# Designing a minibinder against acid phosphatase

Target, acid phosphatase: MTGKPLAMLGAILLIVSLGTHAAQPPVQPYLAPQALDLAAFLPPPPLAGSSEDRQDLETVLLVQGQRTPQQVAQAKRDDHLSDAVFPFAGEIFGPQFTLDRHPLTAQFFRRTLKDLVQTLMPTKAHFARPRPYELSAEVKPVLAPPMGESYPSGHTMDAYLSAILLARMVPEKRDELFARAAAAGQSRVVAGVHYPTDLEGGRISAVALAVELLHNPEALDDFNRARRELRATLALD

Starting binder, 78 residues: MFEIFSSDEKDILEALEELVKTIEEKLKKSGNKKSKRIFKKLEKLKELLELAEYTGVSPGFIKKIYKRLAEILKELEE

The predicted pose of the binder on its target:
């Protein structure tokens, strides 16, 4: 059995889990499947066996040798995808930033996650980059094997997408949000499940997706509703 | 954060932003249907450039931006 059918099934199961816990209609993406050809947009990952590819692996192994128990614990917390915007920004926005108080924000980010997965999975399959632990037995990941191929990093893409969109809602917290996204991305290297260049691909992917979402009328309407909801909680307007 | 870019990458990005602004100004003086379509493509390109400051770029990403700008310039000449 190839890994591609299993990776697609796993992504589908995750999406279904996210969509079922509020007795809501199925969550739909905002964009048509062909609205963003991410594989055509991204630079390719390092060529297999190249000096850049070897440097990527060397960085993973260096980080592995230096990681602390605190960094490992953070990497495990950062592995969360279901309603991840809330733990992502919880310390930045404070204890009132919760799912139950922010249904419009929650629904908006559930839909953007559908857009993310829709463009990401074919892109991972296109580049077909093996994970660090698949390339070298010296890599000791601290997470269960993630779904899909290595390039680009989906958790990094989600973290940077969240930072971009939240910083557009709350520019007062921009620096903290992007620092948080950088930390979430680095958690993937700490965990041994991604290369540094996968993170760069994830950041670029988040920019591309954010631009398409903010130019989609339905997504922009929901973005603005979420923005008003969040700014009211923070007493900023 | 500027810490994401090297000095050379910042210079290239700034030059691209300047060029995009120049093209935008020329398009505002034109009002035809072709100009409106090109203006929309340029708005998306501007947002890509603005967001790159915060997310980082690679030489490969810069080349993709430059290629898209060149396509816009070619369309303007048609």
């Amino acid at each position: 059995m190839t890994g591609k059918p299993l990776a697609m099934l796993g992504a589908i199961l995750l999406i279904v889990s996210l969509g079922t816990h509020a007795a809501q209609p199925p969550v739909q993406p905002y964009l048509a499947p062909q609205a963003l050809d991410l594989a055509a947009f991204l630079p390719p990952p390092p060529l297999a066996g190249s000096s850049e590819d070897r440097q990527d692996l060397e960085t993973v192994l260096l980080v592995q040798g230096q990681r602390t128990p605190q960094q490992v614990a953070q990497a495990k917390r950062d592995d969360h995808l279901s309603d991840a915007v809330f733990p992502f920004a919880g310390e930045i926005f404070g204890p009132q930033f919760t799912l139950d108080r922010h249904p419009l924000t929650a629904q908006f980010f559930r839909r953007t996650l559908k857009d993310l997965v829709q463009t990401l999975m074919p892109t991972k399959a296109h580049f077909a980059r093996p994970r660090p632990y698949e390339l070298s037995a010296e890599v000791k990941p601290v997470l269960a094997p993630p779904m899909g191929e290595s390039y680009p990093s989906g958790h990094t893409m989600d973290a940077y997408l969240s930072a971009i969109l939240l910083a557009r809602m709350v520019p007062e917290k921009r620096d903290e949000l992007f620092a948080r996204a950088a930390a979430a991305g680095q958690s993937r290297v700490v965990a041994g499940v991604h290369y540094p260049t996968d993170l760069e691909g994830g950041r670029i992917s988040a920019v591309a997706l954010a631009v398409e979402l903010l130019h989609n009328p339905e997504a922009l309407d929901d973005f603005n509703r979420a923005r008003r909801e969040l700014r009211a909680t923070l007493a900023l307007d | 954060m500027f810490e994401i870019f090297s000095s050379d990458e910042k210079d290239i990005l700034e030059a691209l932003e300047e060029l995009v602004k120049t093209i935008e100004e020329k398009l505002k003086k034109s009002g035809n249907k072709k100009s409106k379509r090109i203006f929309k493509k340029l708005e998306k390109l501007k947002e890509l450039l603005e967001l790159a400051e915060y997310t980082g770029v690679s030489p490969g990403f810069i080349k993709k931006i430059y290629k898209r700008l060149a396509e816009i310039l070619k369309e303007l000449e048609e």

The target site is mostly helical. Its nonpolar residues include F41, I164, F178, I204, V207 and V211, and its polar ones include R168, R174, E200, E212 and H215. All structures and outcomes here are computed, not measured.

Each mutant is made from the parent, the best design so far. Changed positions belong to the binder, and the residues they touch belong to the target.

## L to W at position 51, R to M at 68

Problem: The starting parent has no reliable docked position, so its contacts are unknown. Should these changes be prioritized?

Solution: No, predicted binding falls. The mutant also lacks a reliable pose, leaving no contacts to explain why.

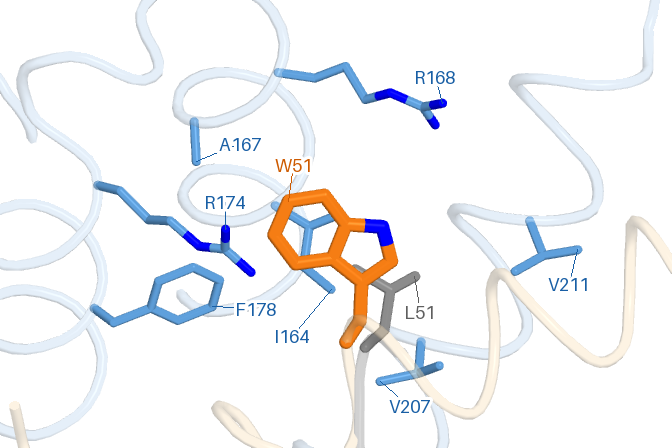
L to W at 51 (old side chain gray, new orange), with target I164, R168 and V207 in blue. These views use one predicted model apiece and draw its polar contacts as dashes; the text counts only contacts that most of the models share.

## E to Q at position 43, L to W at 48, L to T at 51

Problem: All three lie in binder helix 2, without known partners. Are the changes worth keeping?

Solution: No, modelled binding declines, and the placement stays uncertain.

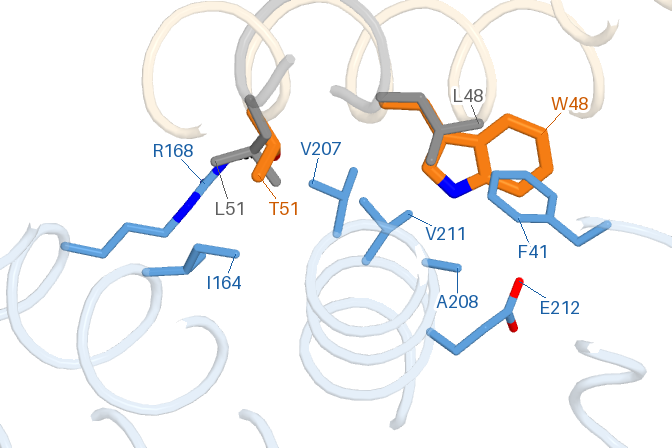
L to W at 48 and L to T at 51, with target F41, I164 and V211.

## S to N at position 58, F to P at 61, K to Q at 64

Problem: These sit in binder helix 3 and the preceding loop, with no established contacts. Is the combination favourable?

Solution: It looks neutral in the prediction. Docking remains unresolved.

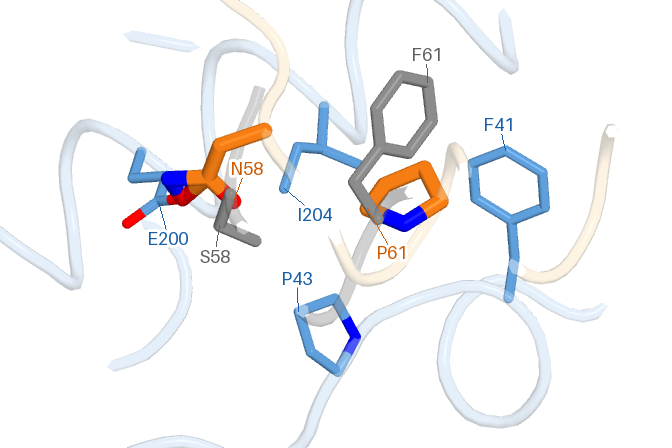
S to N at 58 and F to P at 61, with target F41, E200 and I204.

## M to H at position 1, L to D at 51, T to Y at 55

Problem: The binder's first residue and these helix 2 positions have no known partners. Is it true that the changes would impair recognition?

Solution: True, predicted recognition suffers. No dependable pose shows why.

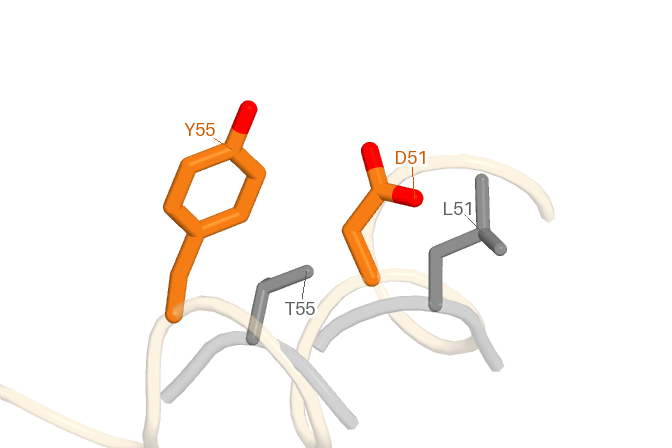
T to Y at 55 and L to D at 51, with the old binder laid onto the new pose.

## K to Y at position 44, E to K at 47, F to L at 61

Problem: These span helices 2 and 3 of the still unplaced parent. Do they deserve priority?

Solution: No, computed binding drops, again without a trustworthy pose.

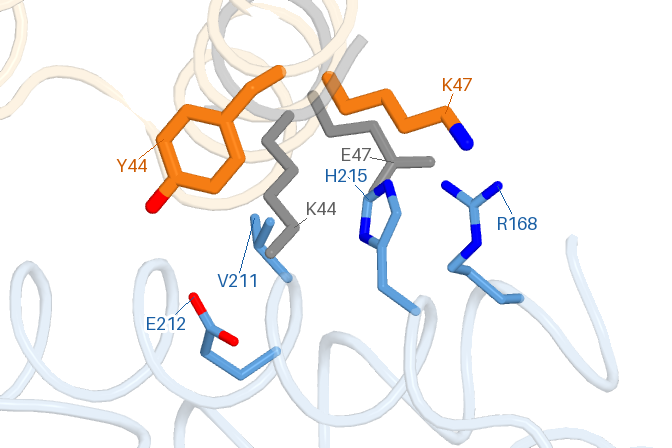
E to K at 47 and K to Y at 44, with target R168, E212 and H215.

## E to D at position 47, T to A at 55

Problem: Two helix 2 side chains with unknown contacts become smaller. Is that worth keeping?

Solution: Yes, predicted binding improves greatly, and this becomes the parent. A defined pose appears: D47 hydrogen-bonds to target H215, and A55 rests against Y160. Smaller side chains may let the helix settle closer, though neither change is tested alone.

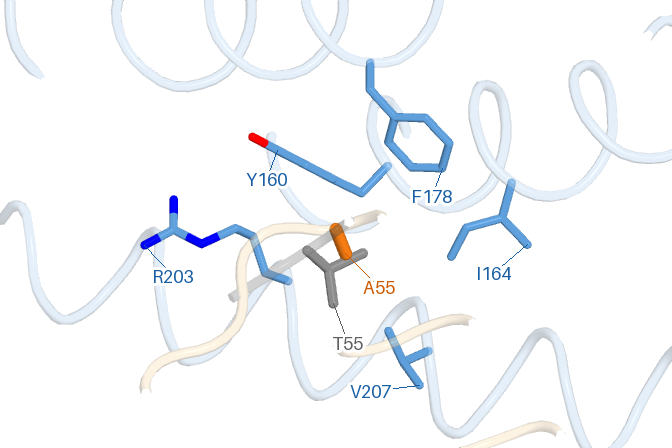
T to A at 55, with target Y160, F178 and R203.

## K to R at position 44, D to Y at 47, G to M at 56

Problem: K44 touches target V211 and H215 and forms a salt bridge with E212. D47 bonds to H215, while loop residue G56 grazes E200 and R203. Are the changes favourable or unfavourable?

Solution: Strongly unfavourable, by prediction. R44 keeps the salt bridge but loses V211, and M56 only brushes R203. Y47 touches R168, L214 and H215, with its hydrogen bond moving to R168. The lost interactions may matter more than the added ones.

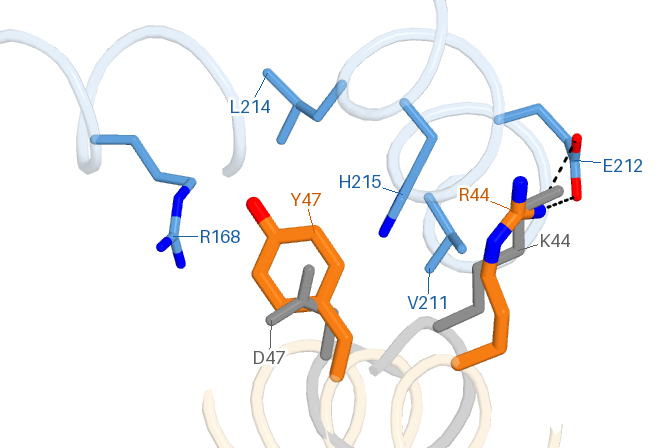
D to Y at 47 and K to R at 44, with target R168, E212 and H215.

## L to M at position 48, L to W at 51, Y to E at 54

Problem: L48 touches target F41, V207 and V211, and L51 touches I164 and V207. Y54 lies against R174 and F178, hydrogen-bonding to the former. Would the changes impair recognition?

Solution: No, predicted recognition improves, and all three carry forward. M48 keeps the same partners. W51 covers I164, R168, A210, V211 and L214, while binder A52 picks up V207. E54 still touches R174 and F178, and replaces binder E50 in a salt bridge with R168.

Broader packing and charge pairing plausibly both help. Tryptophan at 51 was in an earlier losing mutant, so its context probably matters.

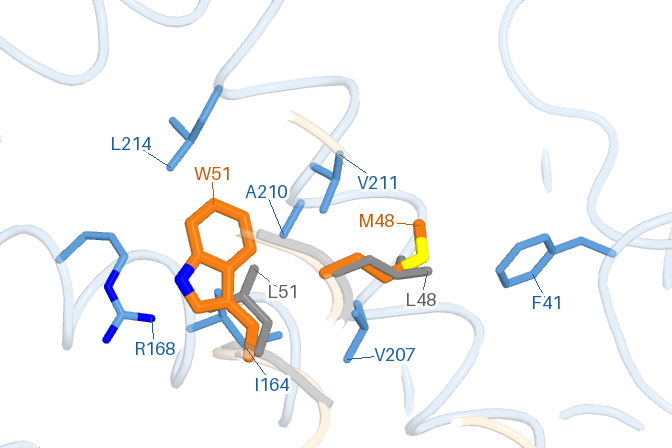
L to W at 51 and L to M at 48, with target F41, I164 and L214.

## E to R at position 50, A to L at 55, F to H at 61

Problem: E50 grazes target R168, A55 touches Y160, and F61 meets F41 and I204. Should this mutant be prioritized?

Solution: No, expected binding falls. R50 has no lasting partner, and H61 loses F41. L55 adds I164, F178 and a backbone hydrogen bond to R203, but binder M48 and A52 leave V207, and E54 loses its salt bridge. The larger leucine may displace the helix.

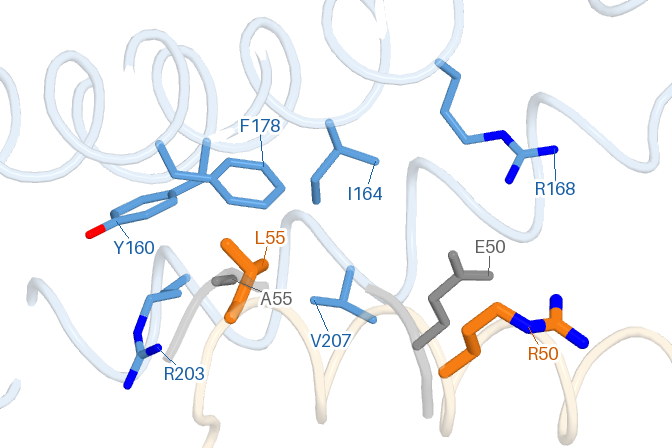
A to L at 55 and E to R at 50, with target Y160, R168 and F178.

## M to V at position 48, A to F at 55, F to M at 61

Problem: M48 touches target F41, V207 and V211, A55 meets Y160, and F61 meets F41 and I204. Are these nonpolar swaps worth adopting?

Solution: No, modelled binding declines sharply, and the pose becomes unreliable. Crowding at 55 is one possible cause.

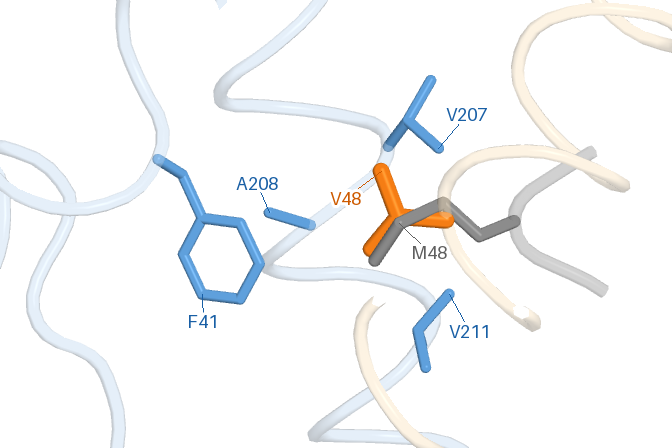
M to V at 48, with target F41, V207 and V211.

## A to E at position 55, V to H at 57

Problem: A55 rests on target Y160, and loop residue V57 on R203 and I204. Is this pair favourable or unfavourable?

Solution: Very unfavourable in the prediction, with no dependable docking. Larger, polar side chains probably fit these packing sites poorly.

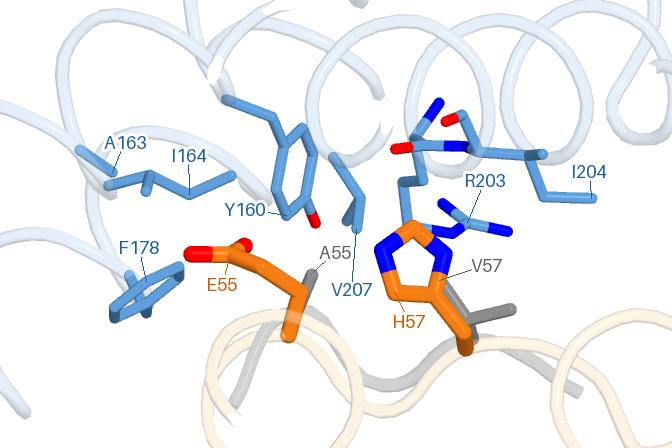
A to E at 55 and V to H at 57, laid onto the parent's pose, with target Y160, R203 and I204.

## K to R at position 41, W to Y at 51

Problem: Binder K41 has no lasting contact, while W51 covers target I164, R168, A210, V211 and L214. Would recognition suffer?

Solution: No, it is predicted to improve, giving a new parent. Y51 trades L214 for V207, binder E50 regains its salt bridge with R168, and binder R68 meets F41. Since R41 has no steady partner, the smaller ring at 51 seems the likelier contributor, but it is not isolated.

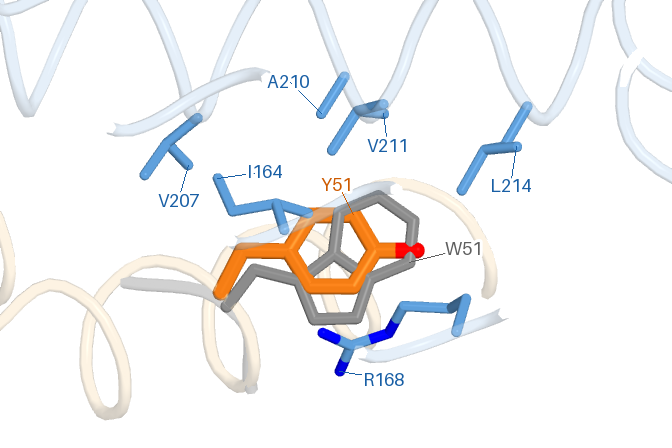
W to Y at 51, with target I164, V207 and L214.

## E to D at position 54, K to M at 64

Problem: E54 pairs with target R168 and touches R174 and F178. K64 hydrogen-bonds to the backbone of F41. Do the changes merit priority?

Solution: Not particularly; predicted binding is about the same, and the parent stays. D54 pairs with R174 and keeps F178, while M64 leans on F41. The exchanged interactions may be of similar worth.

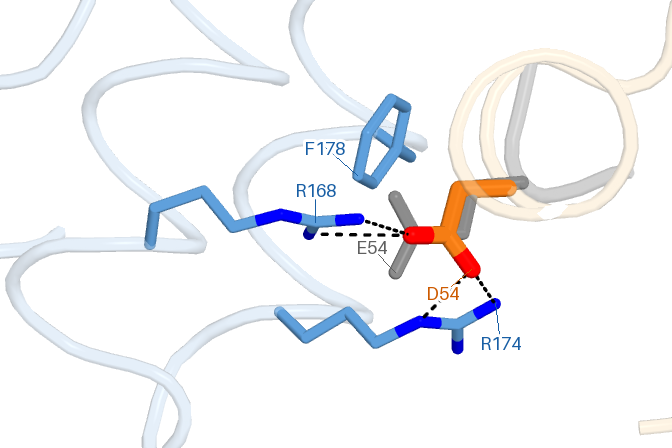
E to D at 54, with target R168, R174 and F178.

## F to Y at position 5, S to G at 58, G to F at 60

Problem: F5 and G60 have no regular partners. S58 hydrogen-bonds to target E200 through both backbone and side chain. Are the changes worth keeping?

Solution: Yes, computed binding improves, and all three carry forward. F60 reaches from helix 3 to target loop residues L42 and P43. G58 retains the backbone bond, binder Y51 adds L214, and Y5 stays unengaged. The new nonpolar packing probably outweighs the lost serine bond.

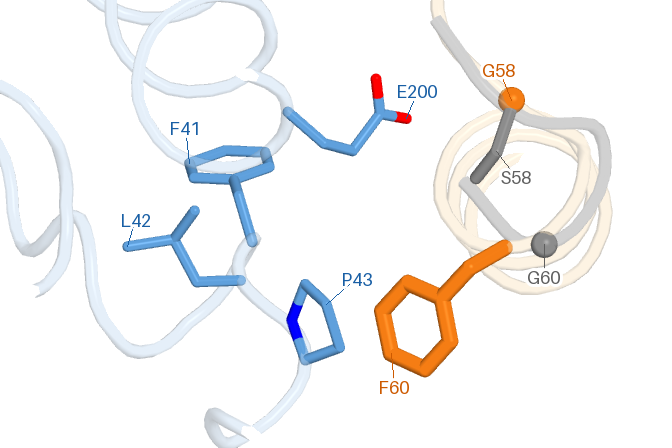
S to G at 58 and G to F at 60, with target L42, P43 and E200.

## L to T at position 49, Y to W at 51, R to F at 68

Problem: L49 has no lasting contact. Y51 covers target I164, R168, V207, A210, V211 and L214, and R68 touches F41. Is this combination favourable or unfavourable?

Solution: Unfavourable, as modelled. T49 and F68 have no steady partners, and W51 loses V207. Binder M48 leaves F41 and V207, and G58 loses its E200 bond, although A55 and F60 gain contacts. This suggests a shift in how the binder sits.

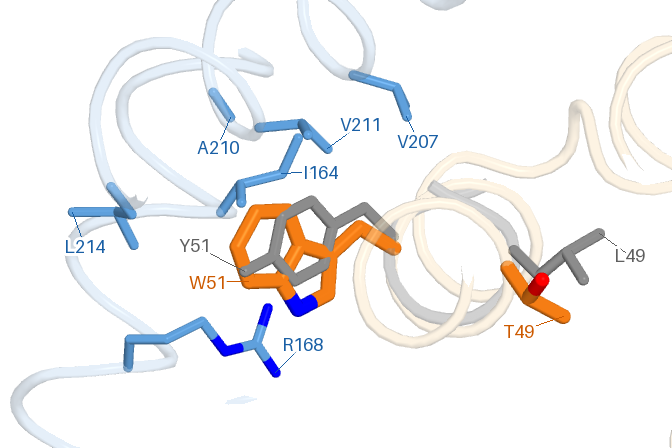
Y to W at 51 and L to T at 49, with target I164, R168 and V207.

## K to P at position 33, R to F at 68

Problem: K33 in helix 2 has no regular partner, and R68 in helix 3 touches target F41. Would these changes impair recognition?

Solution: Yes, predicted recognition weakens. Neither new residue engages the target, and binder M48, A55, G58 and F60 gain and lose the same contacts as in the previous mutant. That points to the shared change at 68, without proving it.

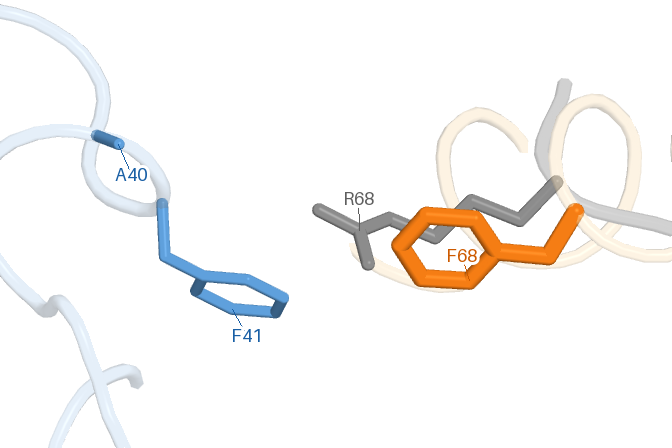
R to F at 68, with target A40 and F41.

## E to S at position 43, Y to W at 51

Problem: E43 grazes target H215, and Y51 covers the patch around I164 and V211. Should this mutant take priority?

Solution: There is no particular reason; expected binding holds level, and the parent stays. Both positions keep their partners, though binder E50 loses its salt bridge. Either ring appears acceptable at 51 here.

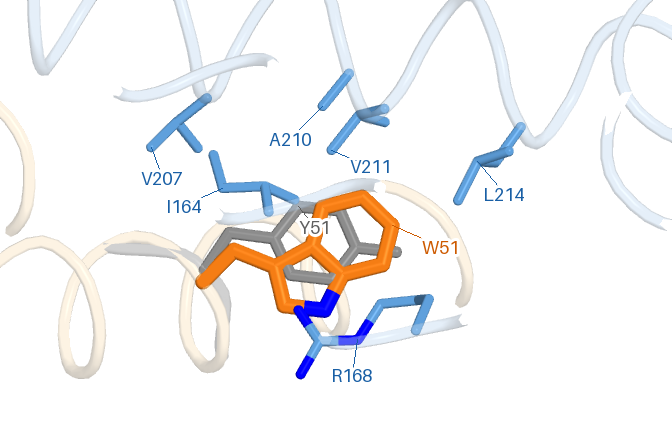
Y to W at 51, with target I164, R168 and V211.

## N to H at position 32, E to S at 43

Problem: Loop residue N32 has no lasting contact, and E43 only brushes target H215. Are the changes worth adopting?

Solution: Not especially; predicted binding barely moves, so the parent remains. Contacts are unchanged, suggesting both positions are peripheral.

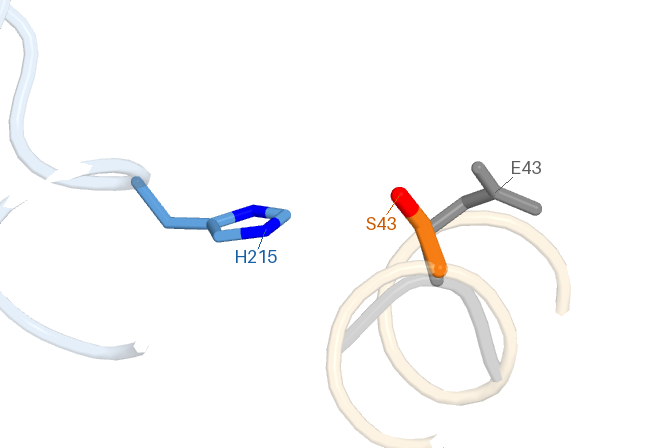
E to S at 43, with target H215.

## What this target wants

The best design, predicted to bind far better than the start: MFEIYSSDEKDILEALEELVKTIEEKLKKSGNKKSKRIFKRLEKLKDMLEYAEEAGVGPFFIKKIYKRLAEILKELEE

It carries the new residues Y5, R41, D47, M48, Y51, E54, A55, G58 and F60.

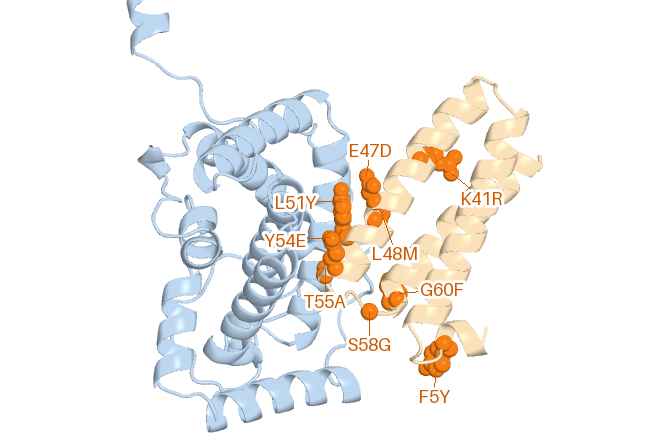
The final complex, with the target pale blue, the binder pale orange and changed side chains as orange spheres.

On binder helix 2, the predictions favor a nonpolar residue such as methionine at 48 against target F41, V207 and V211, an aromatic ring at 51 over I164 and its neighbours, and a small alanine at 55 against Y160. Polar contacts flank this core: binder K44 with target E212, D47 with H215, and the acids at 50 and 54 with R168.

Beyond that helix, they favor binder V57 against target R203 and I204, a backbone bond from 58 to E200, phenylalanine at 60 over L42 and P43, and F61 and R68 against F41.

Mutants with larger residues at 55, small polar residues at 51, tyrosine at 47 or phenylalanine at 68 are all predicted to bind worse. Each came with other changes, so these are cautions rather than firm rules.